# Designing a nanobody against a Thermococcaceae nucleotidyltransferase domain

The target was a polymerase beta nucleotidyltransferase domain-containing protein from Thermococcaceae.

Target sequence: MEIEEKIRKALEGHHEIIFAYLHGSFLVTEGFMDIDIAVYVDDSVRDYLEYELSLAVELERMIGKDVDVRVLNDAPPAFRYRAIKGKVILDRDPEVRLNFIERTVWEYLDYEPLERRMREEFLSSIKRV

Starting nanobody, numbered sequentially along the chain: QVQLVESGGGLVQPGGSLRLSCAASGFTVSDAILYWVRQAPGKGPEWLSHMGFKDDHKKYTDSVKGRFTISRDNAKNTLYLQMNSLKPDDTAVYYCVAFVVSPIITRYWGQGTQVTVSS

The predicted pose of the binder on its target:
């Protein structure tokens, strides 16, 4: 995908980014896309809000579409979980990324109403039989 | 096709022990984050223990810490829960859960196995 490759190449130039995900509803068939990018950064990034805005502007100028950038390092568990269900587009350190996934799943399970999720998944299994 | 099949449940007296097994197919257990969950009658489900990508990345909820041990055997592609010093409050259906990371993280549930602790 041309847009995804442009994003990957731009992010590769940002050595502070350890890994990144495309997530949300970025795949649309109509030619307009809201592009959601989540990044995990090293300690050289001091101000996450400023970083998010700066990188979003850079990517929007390159792609010509709206881009939302979020830093994962201190994001809420529900957001982090949603992001890792997306597509990994940059991974400089697989061990750091897998550790992040593990920690995110642990923390997300503390927030999810497990009873509702078990019922939904169980009912889905029954419908297929 | 991903499947998780629990076994090893049954009736046991207080103070007894059981070992639950969860045989996995369709993915490699070393490529997943693995959990044990139980649901007691009339209660909501409870996450008991999990094992990360490394064998020493284990955690336990307070109610089972010191009594239950999570482990896996990569050669048999099987997750285990060793349950010691069982109490009537441990009576529940026990489920294994896998978060398979590749290609996209996906959560799978087993069918459950009944554990009954009764004098």
């Amino acid at each position: 995908m041309e847009i995804e490759e442009k994003i990957r190449k731009a992010l590769e130039g940002h050595h502070e980014i350890i890994f990144a995900y495309l997530h949300g509803s970025f795949l649309v068939t109509e030619g307009f896309m809201d592009i959601d990018i989540a990044v995990y950064v090293d300690d050289s990034v001091r101000d996450y809000l400023e970083y998010e805005l700066s990188l979003a502007v850079e990517l929007e100028r390159m792609i010509g579409k709206d881009v939302d950038v979020r830093v994962l390092n201190d994001a809420p568990p529900a957001f982090r979980y949603r992001a890792i269900k997306g597509k990994v587009i940059l991974d400089r350190d697989p061990e750091v990324r897998l550790n992040f996934i593990e920690r995110t799943v642990w923390e997300y399970l503390d927030y999810e109403p497990l009873e509702r999720r078990m019922r939904e998944e169980f009912l889905s299994s029954i419908k297929r039989v | 096709q991903v499947q998780l099949v629990e076994s090893g449940g049954g009736l046991v007296q207080p103070g007894g022990s059981l070992r639950l097994s969860c045989a996995a197919s369709g993915f490699t257990v070393s490529d997943a984050i693995l959990y044990w969950v139980r649901q007691a009658p009339g209660k909501g489900p409870e996450w008991l223990s999990h094992m990360g990508f490394k064998d020493d990345h284990k955690k336990y909820t307070d109610s089972v810490k010191g009594r239950f041990t999570i482990s896996r055997d990569n050669a048999k592609n099987t997750l285990y829960l060793q349950m010691n010093s069982l109490k009537p409050d441990d009576t529940a259906v026990y489920y294994c859960v896998a978060f398979v990371v590749s290609p996209i993280i996906t959560r799978y549930w087993g069918q459950g196995t009944q554990v009954t602790v009764s004098s």

Every structure and outcome that follows was computed, and none was measured by experiment.

## CDR3 and the CDR1–CDR2 face

We began with the binder's Ile104 to Gln, in CDR3. Predicted binding was essentially unaffected. The isoleucine had only grazed target Lys85 and Gly86, and the glutamine grazed just Lys85, so there was probably little packing to lose. Binder Phe99 also let go of target Tyr81. The starting design remained the incumbent, our best so far.

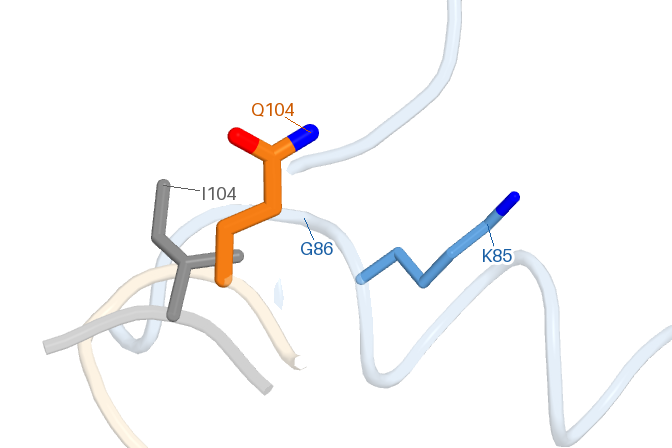
Binder Ile104 to Gln beside target Lys85 and Gly86, with the old side chain gray, the new one orange and target residues blue. Dashes in these pictures mark polar contacts in a single prediction; the text follows the consensus of the predictions, so the two can differ.

In our computational screen, Tyr35 to Leu in CDR1, with His50 to Glu and Gly52 to Ser in CDR2, was predicted to weaken binding. Tyr35 had rested on target Val105, Trp106 and Leu109, His50 had packed against and hydrogen-bonded to Trp106, and Gly52 had skimmed target Glu102. Disturbing the surface around that tryptophan may have been costly, but the variant could not be placed reliably, and no single swap could be blamed.

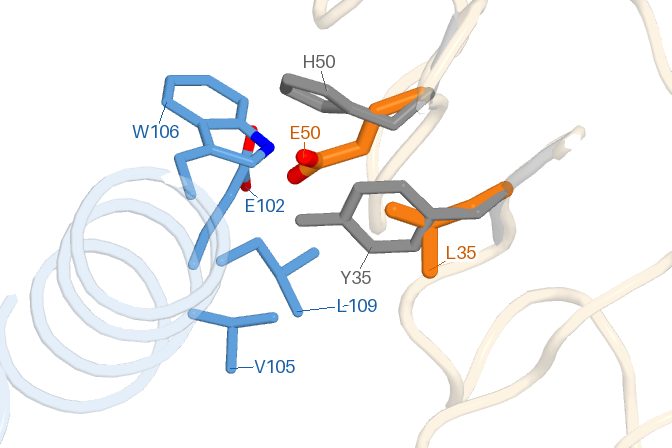
Tyr35 to Leu and His50 to Glu, laid onto the earlier design's pose, near target Glu102, Val105, Trp106 and Leu109.

Taken on its own, Arg107 to Glu in CDR3 appeared to favor binding in the model. The arginine had formed salt bridges with target Glu112 and Glu121. The glutamate paired with target Arg117 instead, while binder Gln39 gained packing on target Met118. This patch offered both charges, and Arg117 was apparently the more useful partner. The variant became the incumbent.

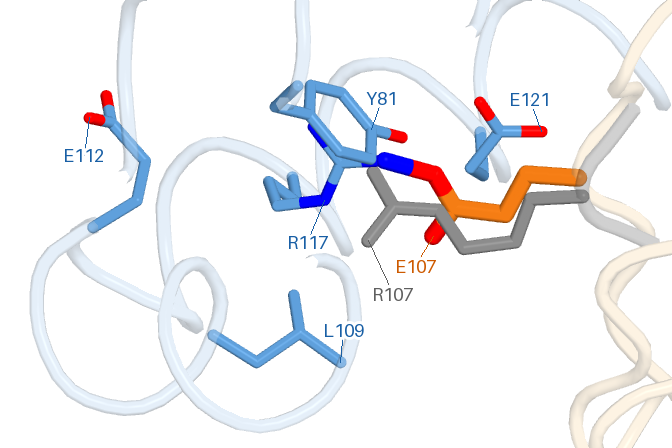
Arg107 to Glu among target Glu112, Arg117 and Glu121.

In the Ile33 to Leu variant, the predicted interaction with the target was preserved. Both CDR1 side chains lay against target Ile101, Glu102 and Val105, suggesting that this helical surface accepted either shape of a medium-sized hydrophobe. We kept isoleucine.

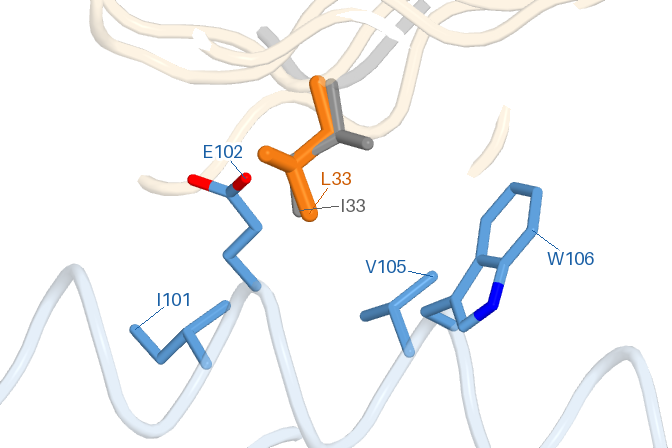
Ile33 to Leu against target Ile101, Glu102 and Val105.

Next came Phe53 to Val in CDR2, with Ile105 to Val and Glu107 to Lys in CDR3. Predicted binding was greatly diminished. Phe53 had covered target Leu98 and Glu102, Ile105 had leaned on target Ile84, and Glu107 had paired with target Arg117. Shrinking the hydrophobes and reversing the charge could each have hurt, but no dependable pose emerged to show what happened.

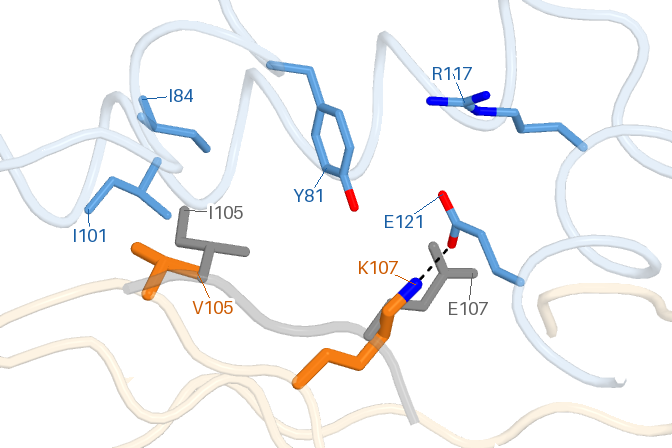
Glu107 to Lys and Ile105 to Val, with target Tyr81, Ile84, Arg117 and Glu121.

Tyr108 to Phe, in CDR3, was predicted to leave binding unchanged. Neither ring made lasting contact with the target, so the hydroxyl presumably had no job at the interface. The tyrosine stayed.

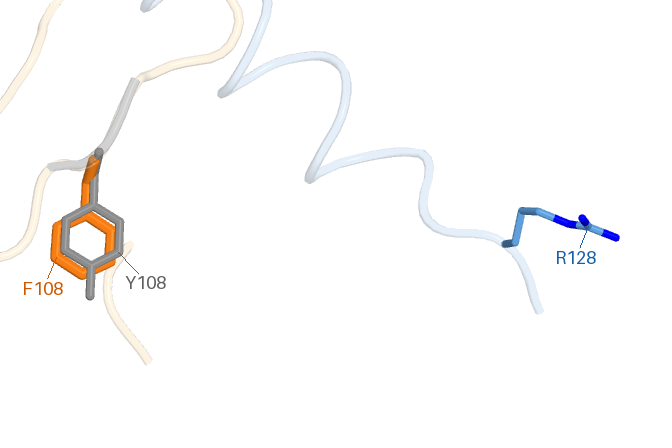
Tyr108 to Phe, shown with target Arg128.

Taken together, Tyr35 to Val, His50 to Lys and Tyr108 to Phe appeared to be binding-neutral in the model. Valine gave up the tyrosine's packing on target Val105, Trp106 and Leu109, only brushing the last. Lysine kept the histidine's packing on Trp106, hydrogen-bonded to that residue's backbone, reached Leu109 and formed a salt bridge with target Asp110. Phe108 just touched target Glu121.

Gains at binder position 50 may have offset losses at 35, and the nearby aspartate might have repelled the glutamate tried earlier. Neither idea was tested separately, and the incumbent stood.

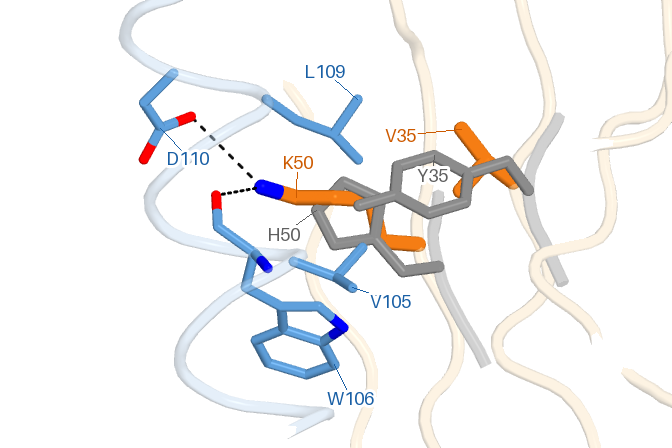
His50 to Lys and Tyr35 to Val near target Val105, Trp106, Leu109 and Asp110.

In the variant combining Ile33 to Pro, Phe53 to Tyr and the CDR3 swap Phe99 to Val, the predicted interaction was severely weakened. The original residues had covered a stretch of target helix: Ile33 on Ile101, Glu102 and Val105, Phe53 on Leu98 and Glu102, and Phe99 on Val105 and Leu109, as well as Tyr81 nearby. Proline might have distorted CDR1 and valine might have left a gap, but without a trustworthy pose these remained guesses.

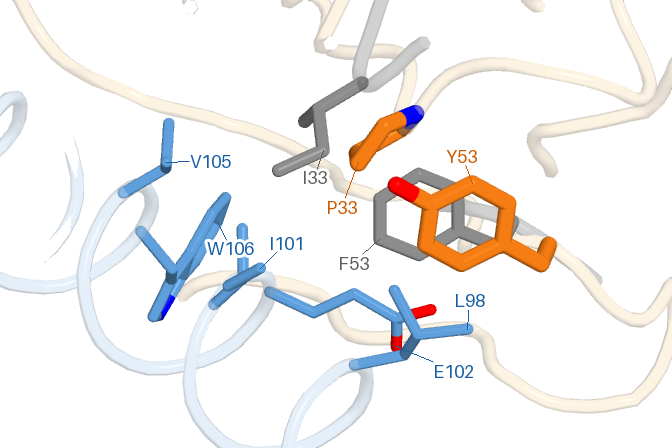
Phe53 to Tyr and Ile33 to Pro along target Leu98, Ile101, Glu102 and Val105.

## Around target Ile84 and Arg117

Then we examined the binder's Ile105 to Leu. Predicted binding was enhanced. The incumbent's isoleucine had packed on target Ile84, and leucine took in Lys85 as well. Binder Val101 gained contact with target Leu98, while binder Gln39 lost target Met118. Leucine branches farther from the backbone and may have seated the loop better, though the contacts alone did not establish that. This variant became the incumbent.

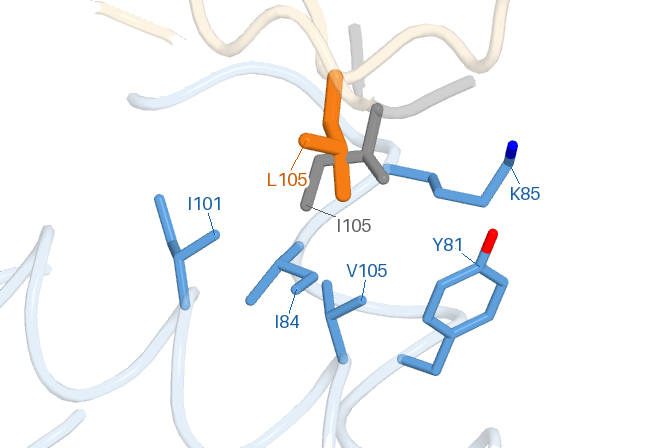
Ile105 to Leu beside target Ile84 and Lys85.

In our screen, Glu107 to Tyr was predicted to weaken binding sharply. In this incumbent's model the glutamate only brushed target Tyr81, so its bridge to Arg117 was not a constant feature. Tyrosine packed on and hydrogen-bonded to target Glu121, and binder Val37 gained target Met118. Those added contacts did not explain the drop. Losing the negative charge, or accommodating a bulky ring, may have been responsible.

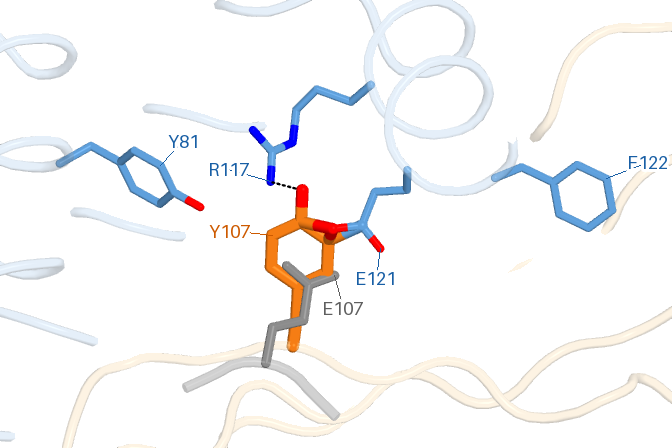
Glu107 to Tyr near target Tyr81, Arg117 and Glu121.

As a group, His57 to Asn in CDR2, with Ser102 to Asp and Leu105 to Ile in CDR3, appeared to disfavor binding in the model. Asparagine retained the hydrogen bond to target Glu102 but lost the histidine's packing on Glu102 and Trp106. Binder position 102, previously without a steady partner, gained a salt bridge to target Arg97. Isoleucine met target Ile84 and Lys85, as leucine had. The new bridge evidently did not make up for the other changes, which included undoing a favorable swap.

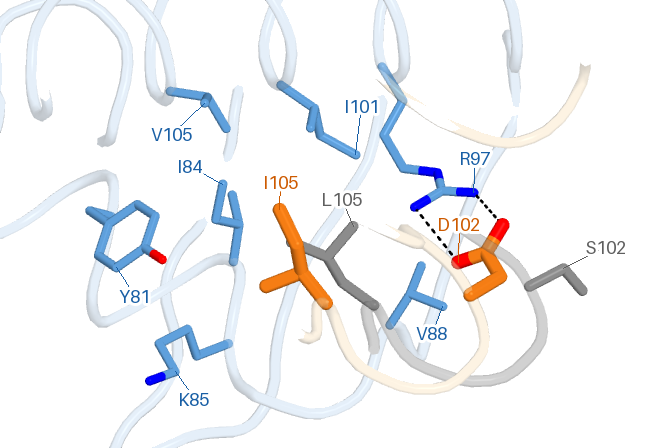
Leu105 to Ile and Ser102 to Asp, with target Ile84, Lys85 and Arg97.

With Ile33 to Thr, Phe53 to Trp and Leu105 to Phe, the predicted interaction was weakened. Threonine lost the packing on target Ile101, Glu102 and Val105, merely skimming Glu102. Tryptophan kept target Leu98 but exchanged Glu102 for Glu95 and Asn99, hydrogen-bonding to the latter. Phenylalanine spread beyond target Ile84 and Lys85 to Tyr81, Ile101 and Val105.

Binder Tyr35 also gained a hydrogen bond to the backbone of target Trp106, and binder His50 reached target Glu102. Broader contact was not enough. The lost hydrophobe at binder position 33 was a plausible cause, but either larger ring could also have fitted poorly.

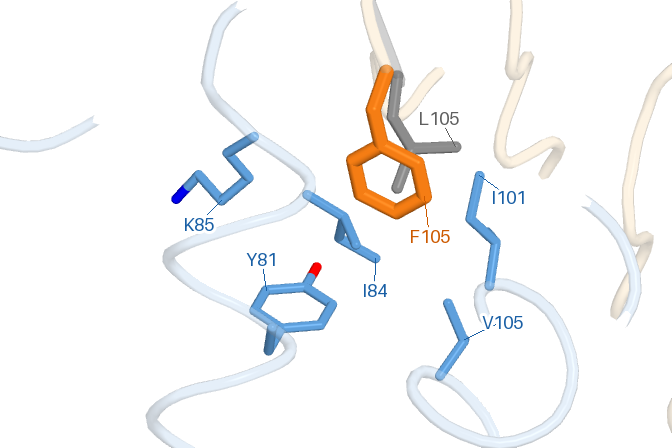
Leu105 to Phe among target Tyr81, Ile84, Lys85, Ile101 and Val105.

Here we examined Leu105 to Lys. Predicted binding was greatly diminished. The side chain left target Ile84 and Lys85 for a salt bridge with target Glu121, and the pose shifted. Binder Phe99 traded target Leu109 for Ile84, and binder Val101 lost target Leu98, although binder Gln39 and Phe53 picked up target Met118 and Ile101, respectively. A charge pair elsewhere seemed a poor substitute for covering Ile84.

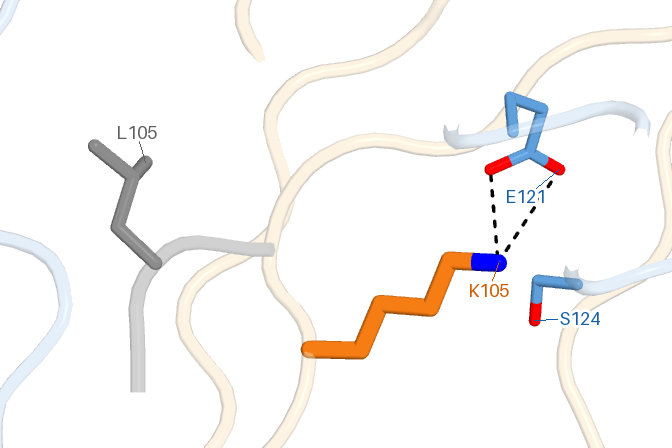
Leu105 to Lys, with the old binder laid onto the new pose, near target Glu121 and Ser124.

Leu105 to Asp was likewise predicted to weaken binding sharply. Aspartate stayed against target Lys85 but lost Ile84. Binder Phe99 again left target Leu109, now for Ile84 and Ile101, and binder Phe53 also reached Ile101. Since both charges fared badly, the site most likely needed a nonpolar side chain. Leucine stayed.

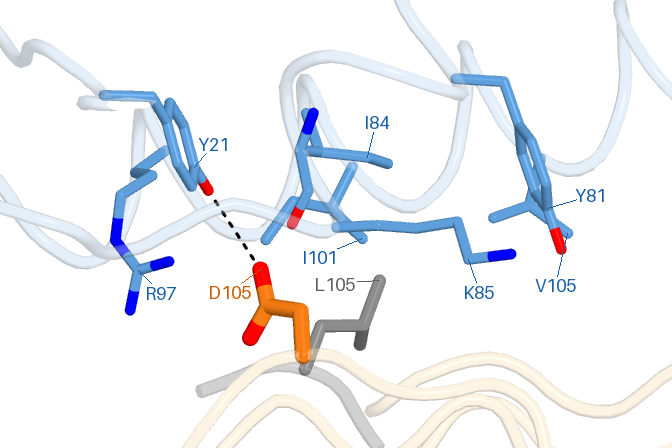
Leu105 to Asp near target Tyr81, Ile84, Lys85 and Ile101.

## The target strand and its neighbors

Taken together, Asp31 to Asn in CDR1, with Pro103 to Asp and Ile104 to Arg in CDR3, appeared to favor binding in the model. Binder position 31 had no steady contact before or after. Where proline had lacked a stable partner, Asp103 packed on target Lys87 and formed a main-chain hydrogen bond with target Val88. Arg104 lay against target Gly86 and Lys87, whereas isoleucine had only grazed Lys85 and Gly86. Binder Leu105 added a main-chain hydrogen bond to target Ile84.

CDR3 thus seemed to have settled along the edge of a target strand. Removing proline frees a backbone NH and loosens the chain's geometry, which may have helped, although this variant could not apportion the credit. All three swaps entered the incumbent.

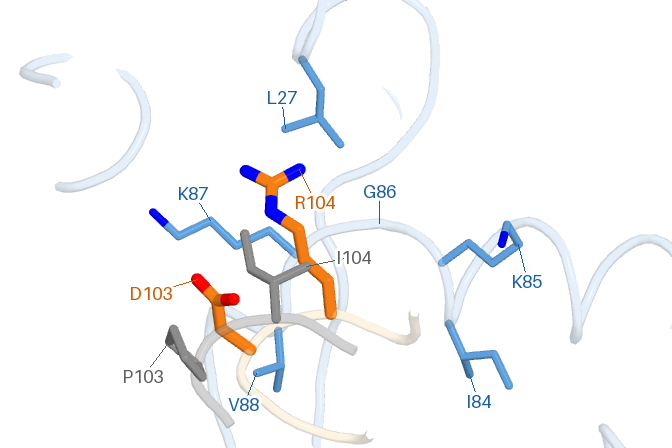
Ile104 to Arg and Pro103 to Asp along target Ile84, Gly86, Lys87 and Val88.

In the Glu107 to Asn variant, the predicted interaction was weakened. The glutamate had been bridging to target Arg117, despite lying near the like-charged Glu121. Asparagine hydrogen-bonded to target Lys85 instead. Binder Leu105 gained target Ile101, while binder Trp109 lost target Leu114. As with tyrosine, a neutral replacement fell short, suggesting that the charge was worth its awkward neighbor.

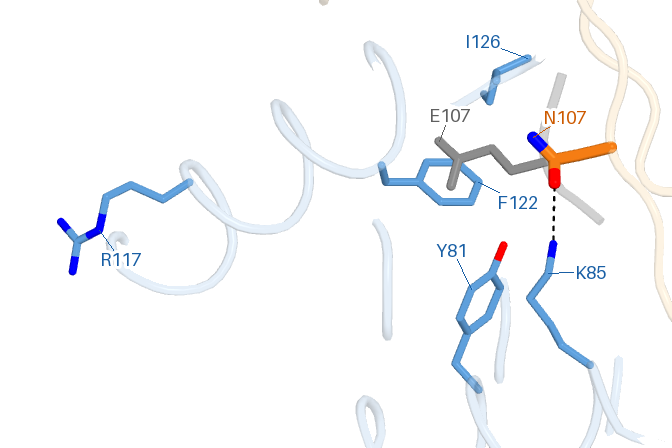
Glu107 to Asn near target Lys85 and Arg117.

We returned to Ile33 to Leu on this newer background, and predicted binding was essentially unaffected. Packing on target Ile101, Glu102 and Val105 persisted. Binder Tyr35 gained target Val105 and binder Phe99 gained target Tyr81, while binder Arg104 lost target Gly86. The two hydrophobes again looked interchangeable, and isoleucine stayed.

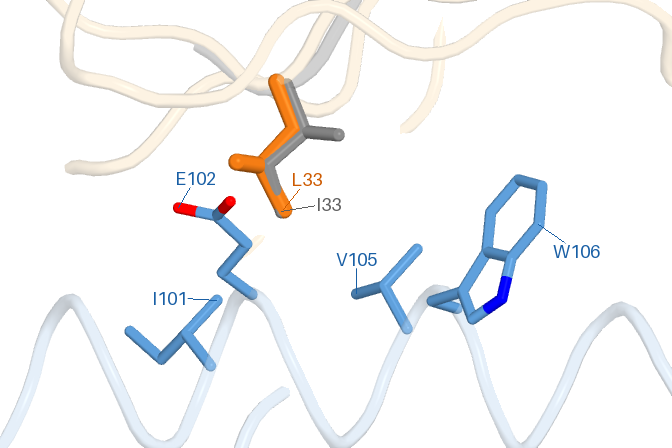
Ile33 to Leu beside target Ile101, Glu102, Val105 and Trp106.

In our screen, Arg104 to Ile was predicted to weaken binding. Isoleucine kept target Lys87 but lost Gly86. Binder Asp103 no longer packed on Lys87, and binder Leu105 lost its main-chain bond to target Ile84, although binder Tyr35 gained target Val105. This reversal isolated a contribution from the arginine, which perhaps helped hold its neighbors against the target. We kept Arg104.

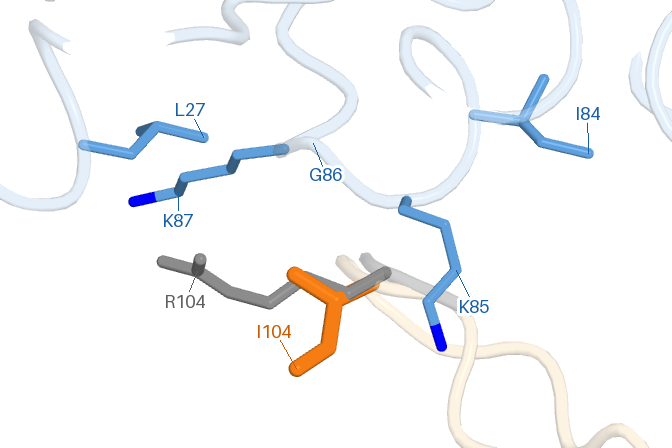
Arg104 to Ile near target Ile84, Gly86 and Lys87.

## What the target asked of a binder

The best design carried Asp31 to Asn, Pro103 to Asp, Ile104 to Arg, Ile105 to Leu and Arg107 to Glu. It was predicted to bind far better than the starting nanobody, with a confidently modelled interface.

Final sequence: QVQLVESGGGLVQPGGSLRLSCAASGFTVSNAILYWVRQAPGKGPEWLSHMGFKDDHKKYTDSVKGRFTISRDNAKNTLYLQMNSLKPDDTAVYYCVAFVVSDRLTEYWGQGTQVTVSS

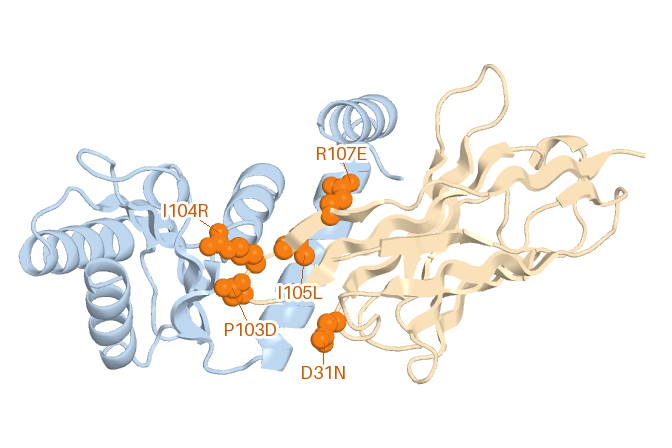
The whole final complex, with the target pale blue, the binder pale orange and side chains that differ from the start shown as orange spheres.

The predictions favored hydrophobic cover for the target helix bearing Leu98, Ile101, Val105 and Leu109. Binder Phe53, Phe99, Val101, Tyr35 and either Ile or Leu at 33 supplied it. Beside them, binder His50, His57 and Lys59 surrounded target Trp106, His57 hydrogen-bonded to target Glu102, and binder Lys54 paired with target Glu95. Framework residues Val37, Gln39, Pro45, Tyr95 and Trp109 covered the target's Leu114 and Met118 patch. Most of these roles were read from the models without a single-swap test.

The clearest predicted preferences lay in CDR3: leucine at 105 against target Ile84, glutamate at 107 within reach of target Arg117, and arginine at 104 along target Gly86 and Lys87, in a loop whose Asp103 made a backbone bond to target Val88. The predictions argued against a charge at binder position 105, against giving up the acid at 107, and against changing several packing residues at once. A new salt bridge or a larger ring did not reliably improve predicted binding when existing packing was lost with it.